Reading a nanobody interface on a GIY-YIG nuclease family protein

A methionine stands out at this site on the target, a GIY-YIG nuclease family protein. It lies in a helix near the end of the sequence and offers a flexible, nonpolar side chain to the binder, a 118-residue nanobody. All structures and binding effects here are computed, and would need experiments to confirm them.

Target sequence: MERGGCIYIMSNYQRTTLYIGVTSDLRGRIYEHQNKVYPKSFTSKYNLTLCVYYEVYTSIEEAIDREKQLKKME

Starting binder: QVQLQESGGGLVQAGGSLRLSCTTSGFVDSILLMSWFRQAPGEEREFVGRIIVIIDLPRYADSVKGRFTISRDNAKNTFYLQMNSLKTEDTAVYYCAARLPLNPNAYWGQGTQVTVSS

Computed backbone of the complex, before any changes:
Amino acid sequence: MERGGCIYIMSNYQRTTLYIGVTSDLRGRIYEHQNKVYPKSFTSKYNLTLCVYYEVYTSIEEAIDREKQLKKME
Amino acid sequence: QVQLQESGGGLVQAGGSLRLSCTTSGFVDSILLMSWFRQAPGEEREFVGRIIVIIDLPRYADSVKGRFTISRDNAKNTFYLQMNSLKTEDTAVYYCAARLPLNPNAYWGQGTQVTVSS
Repeated sequence: MERGGCIYIMSNYQRTTLYIGVTSDLRGRIYEHQNKVYPKSFTSKYNLTLCVYYEVYTSIEEAIDREKQLKKME
Repeated sequence: QVQLQESGGGLVQAGGSLRLSCTTSGFVDSILLMSWFRQAPGEEREFVGRIIVIIDLPRYADSVKGRFTISRDNAKNTFYLQMNSLKTEDTAVYYCAARLPLNPNAYWGQGTQVTVSS
């Protein structure tokens, strides 16, 4: 898990705002969001503390490509 | 994989309403993202709206916000685009498109023509 890459979706509790991210360390990144390690970030500003979806890939490059695919549907 | 088919297009007068359907070959809950796009002749394909299915969270282009609504009927394996207060500028071929979990492909319908007359 930590040696590959993941795409993930964070949301606030009310499910009104979301953030799509990519990481090589899903558990660490979720912890950072939940504890507002970067207090000026979008996820801290909008209190996006729930990981509502993720996909795991064998490489970070695959996860980055997947993030681009999902963002193209906007 | 999934097959998508749009229906419900037609001719409507400005100010009118129309509901488009996007029928899927599988369960709608197996889809990660469903989007509506449109394309007028000689123009680029334009985003209309999308829904992140697992959290039921829609988002709309500014040009249609407040007038268009995405919904679904799981029993019928169908997504809808309710289009109200139609304008001549809404004239286009409308497409639905889907992405599935852990699948690099986008699946597209064939399109349905919407024509709004003045």

That methionine is M73, and the binder initially surrounds it with L33, F37, F47 and R99. Of the binder's three binding loops, CDR1 also meets target Y53 and L70, CDR2 covers target L18 and pairs with E74, and CDR3 hydrogen-bonds to target E55, R66 and Q69. Each mutant is made from the best design so far, the current lead, and compared with it.

The binder is changed by S35Y, and the predicted result is impaired binding. S35 in CDR1 only grazes target M73, and with tyrosine the complex cannot be modelled reliably. There may be too little room for a ring, so serine stays.

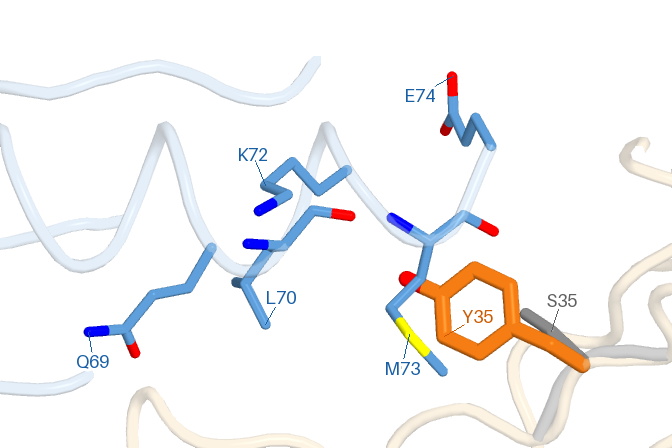
S35Y overlaid on the earlier pose near target M73 and E74, with the old side chain gray, the new one orange and target residues blue. The close-ups each come from a single predicted structure, whose polar contacts are dashed; the description keeps to bonds found in a majority of the models.

Predicted binding after L32V is worse than that of the current lead. L32 in CDR1 rests against target Y53 and L70. The mutant has no dependable pose, but valine is shorter and plausibly fits this nonpolar patch less well.

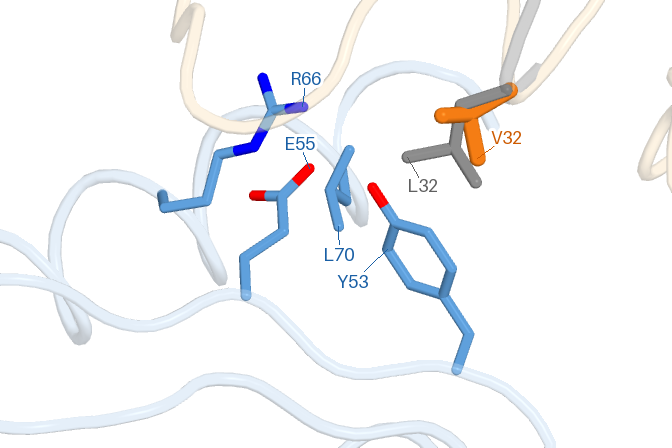
L32V overlaid on the earlier pose, beside target Y53 and L70.

Carrying L102F+N103D, the nanobody is expected to bind more strongly than the current lead. These CDR3 positions keep their backbone hydrogen bonds, 102 to target E55 and 103 to target R66. F102 still lies against E55 but lacks leucine's contact with target Y57. Aspartate may suit the positive charge of R66, although no salt bridge appears and neither mutation can be credited alone. Both are carried forward.

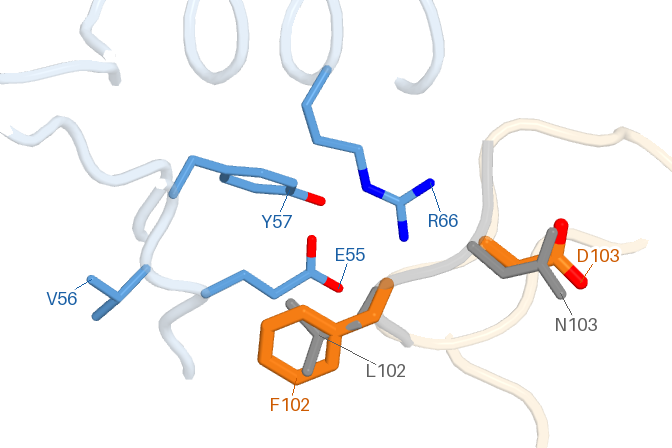
L102F+N103D with target E55, Y57 and R66.

The next mutation is I52L, and modelled binding improves. In CDR2, isoleucine touches target L18, whereas leucine reaches both I9 and L18 on the target's strands. Binder R50 also gains contact with L18. Moving the side chain's branch point probably improves the nonpolar fit at no cost in size. L52 is kept.

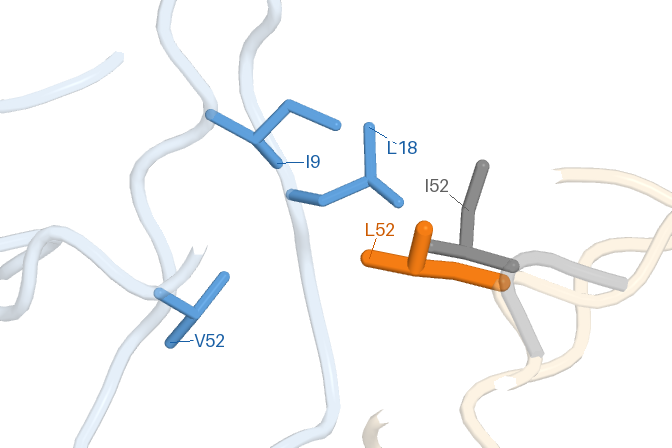
I52L with target I9, L18 and V52.

After A97V, computed binding is far better than that of the current lead. Alanine in CDR3 hardly reaches target M73, while valine packs against it, and binder R59 gains contact with target E74. The added methyl groups likely fill a gap beside the methionine. This mutant becomes the current lead.

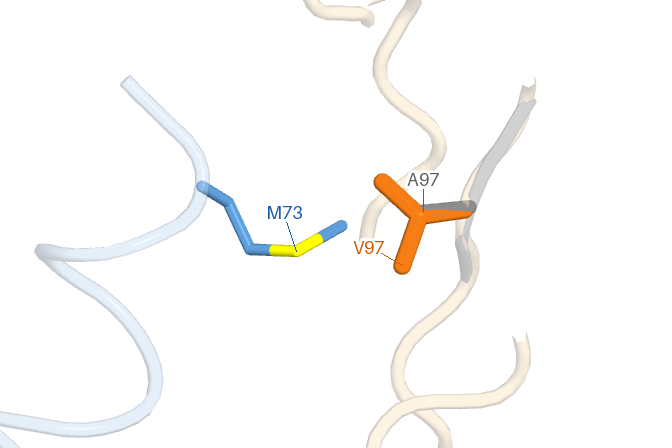
A97V with target M73.

With R50I, the nanobody is predicted to be a far weaker binder than the current lead. R50 in CDR2 lies against target L18 and M73 and forms a salt bridge with E74. The mutant cannot be placed with confidence, but isoleucine has neither the reach nor the charge of arginine, and either loss could matter.

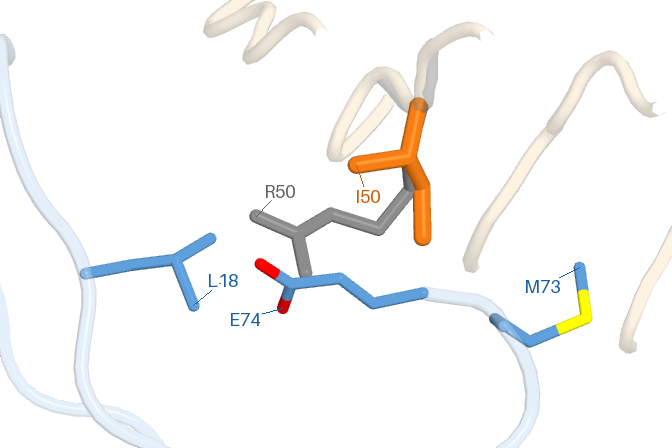
R50I overlaid on the earlier pose, near target L18, M73 and E74.

The binder is changed by L57R, and a large predicted impairment follows. In the current lead, L57 in CDR2 touches target loop residues R15 and T16. Arginine keeps only R15, and binder R50 loses contact with target L18. Placing a positive charge beside R15 is probably unfavorable.

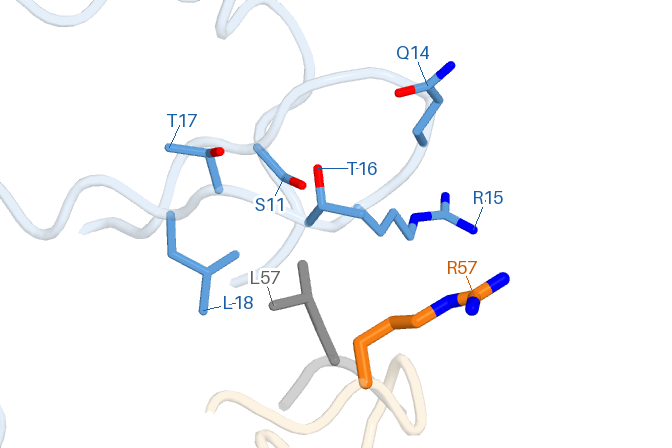
L57R with target R15, T16 and L18.

Modelled binding after I55Y+F102Y is far worse than that of the current lead. Y55 in CDR2 retains contact with target R15 and V52, but neighboring binder I54 loses target Y53. Y102 keeps its hold on target E55, adds contact with Y57 and hydrogen-bonds to the backbone of V56. The larger residue at 55 may displace CDR2, though this pair alone cannot assign the blame.

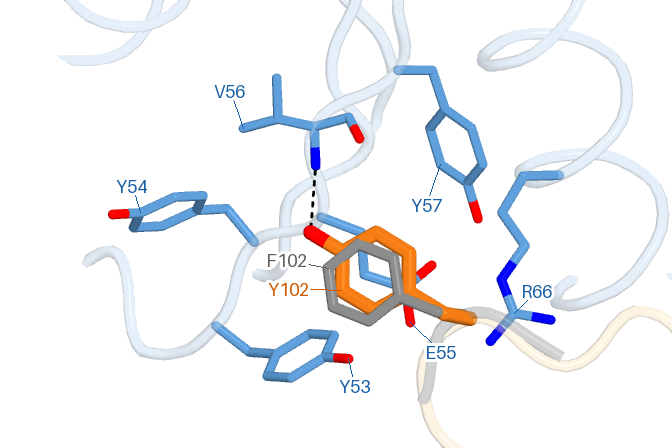
The F102Y mutation of I55Y+F102Y, with target E55, V56 and Y57.

Carrying F102Y alone, the nanobody is expected to bind about as well as the current lead, which keeps F102. The same new contacts with target V56 and Y57 appear, so extra contacts need not bring a benefit. This comparison points to I55Y as the source of the preceding loss.

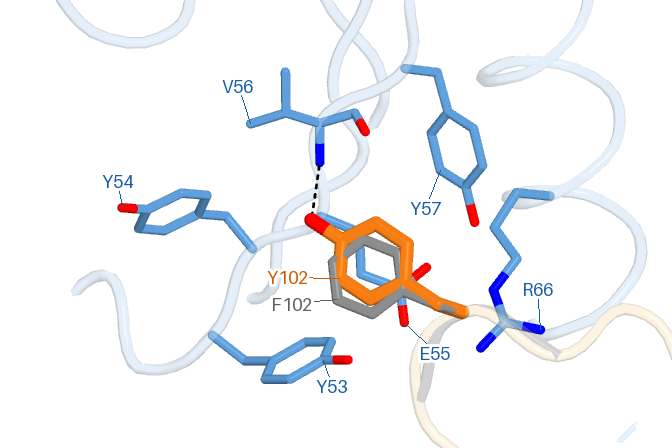
F102Y with target E55, V56 and Y57.

The mutation F102M has no net effect on predicted binding. Methionine preserves the packing and backbone hydrogen bond with target E55 and also touches Y57. A bond made through the backbone may explain why different side chains serve here. F102 stays.

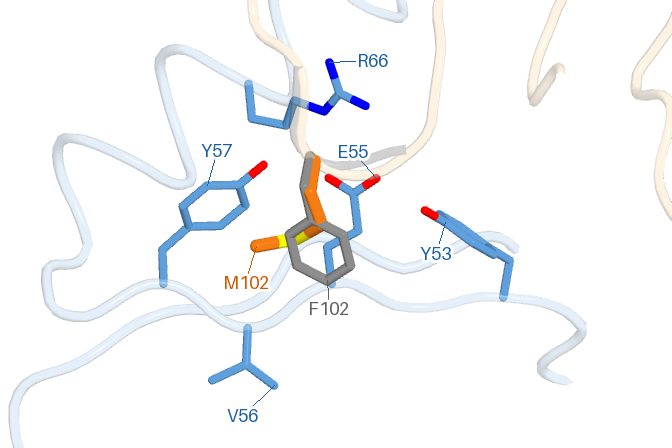
F102M with target E55 and Y57.

After R99A, computed binding falls far below that of the current lead. R99 in CDR3 lies along target Q69 and M73 and hydrogen-bonds to the Q69 backbone, despite the like charge of target R66 nearby. Alanine retains only M73. Apparently, neither removing that repulsion nor a new backbone hydrogen bond from binder N105 to Q69 makes up for the loss.

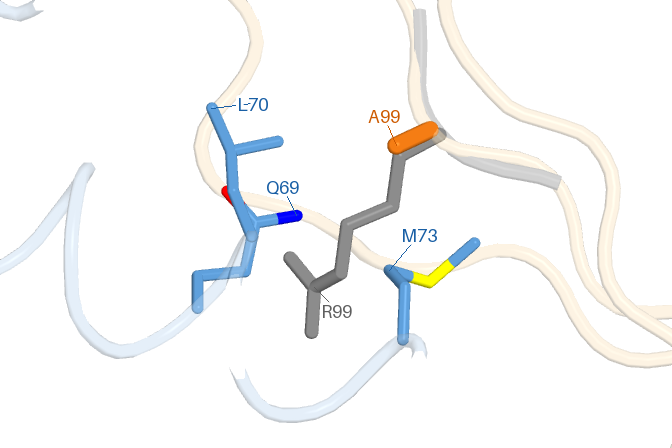
R99A with target Q69, L70 and M73.

With L57F, the nanobody is predicted to be a weaker binder than the current lead. Phenylalanine keeps target R15 and T16 and adds T17 and L18. These contacts do not explain the decline.

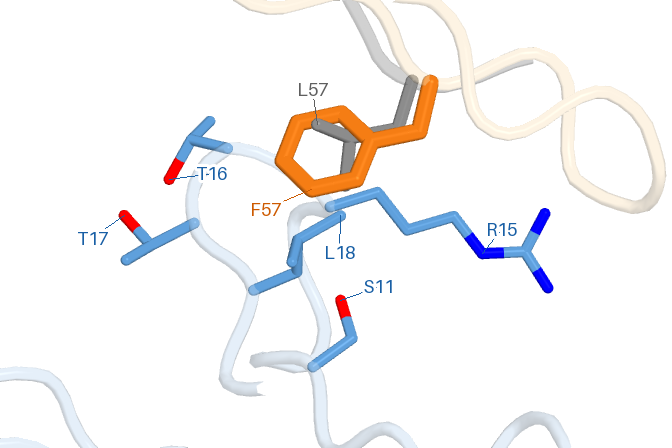
L57F with target R15, T16, T17 and L18.

The binder is changed by L33W, and modelled binding suffers greatly. L33 in CDR1 sits against target L70 and M73. Tryptophan keeps M73 but exchanges L70 for target I20, while binder R59 stops packing against target E74. The bulky ring probably disturbs the fit along the helix.

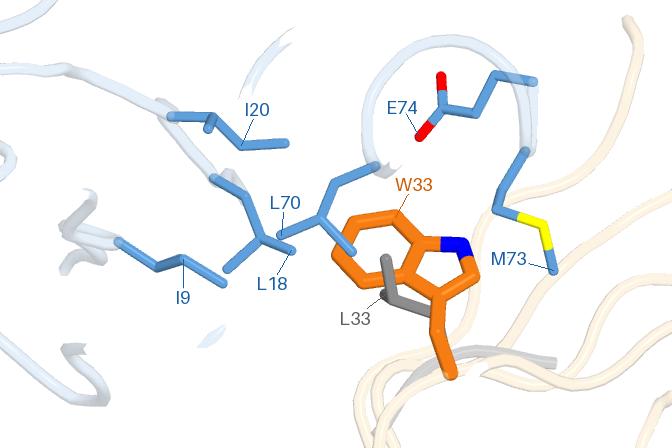
L33W with target I20, L70, M73 and E74.

Predicted binding after R99S+P104T is far worse than that of the current lead. S99 still touches target M73 and hydrogen-bonds to R66, but gives up Q69. Binder position 104, also in CDR3, only brushes target R66 and Q69 as either residue. Binder R59 loses its packing and salt bridge with target E74. The two mutations cannot be separated, but the lost hold on Q69 echoes R99A.

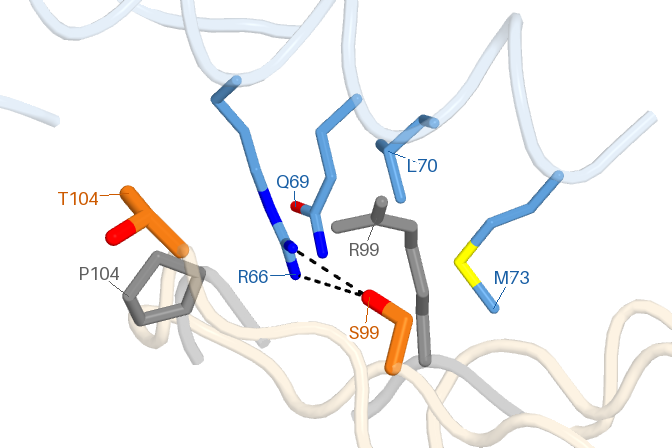
R99S+P104T with target R66, Q69 and M73.

Carrying I55N, the nanobody is expected to bind far more weakly than the current lead. Asparagine keeps target R15 but loses V52. Elsewhere, binder S35 loses a hydrogen bond to the target M73 backbone, and binder F47 and R50 lose packing with target E74 and L18, respectively. Together with I55Y, this suggests that the position needs a compact nonpolar side chain.

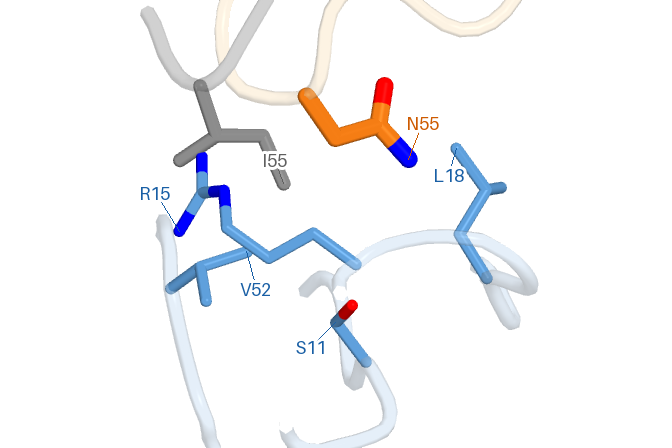
I55N with target R15, L18 and V52.

The mutation L32Y brings a large predicted impairment. It replaces the leucine that contacts target Y53 and L70, and no trustworthy pose emerges. Since smaller valine also fares worse, leucine's size and shape seem to matter.

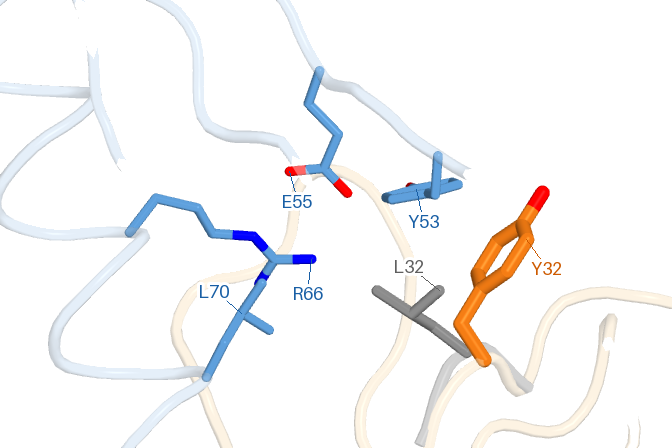
L32Y overlaid on the earlier pose, beside target Y53 and L70.

The best design overall carries I52L+A97V+L102F+N103D. Its interface is modelled with confidence, and its predicted binding is far better than that of the starting binder.

Final binder: QVQLQESGGGLVQAGGSLRLSCTTSGFVDSILLMSWFRQAPGEEREFVGRILVIIDLPRYADSVKGRFTISRDNAKNTFYLQMNSLKTEDTAVYYCVARLPFDPNAYWGQGTQVTVSS

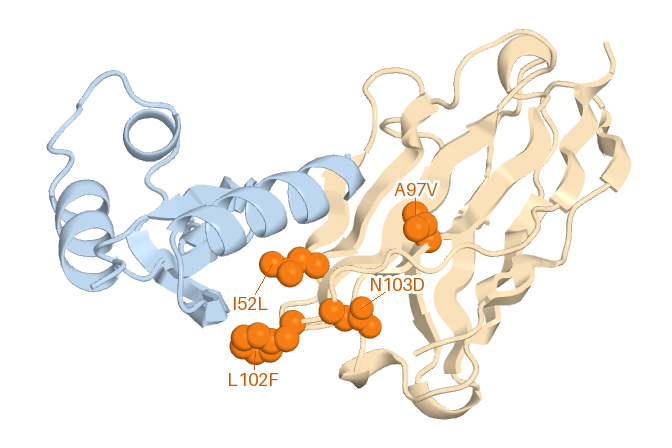
The whole final complex, with the target pale blue, the binder pale orange and side chains that differ from the start as orange spheres.

Against this target, the predictions favor a snug nonpolar enclosure of M73, built from binder L33, F37, F47 and V97, with small S35 bonding to the methionine's backbone. They also favor medium-sized aliphatic side chains nearby: binder L32 against target Y53 and L70, binder L52 against target I9 and L18, binder I55 against target R15 and V52, and binder L57 against target R15 and T16.

For polar contacts, they favor binder arginines at 50 and 59 to pair with target E74, and at 99 to reach the target Q69 backbone. The CDR3 backbone bonds to target E55 and R66, and binder position 102 accepts phenylalanine, tyrosine or methionine alongside D103. In the binder, the changes to avoid are large rings at 32, 33, 35, 57 and probably 55, a shorter side chain at 32, a polar one at 55, a positive charge at 57, and the removal of R50 or R99.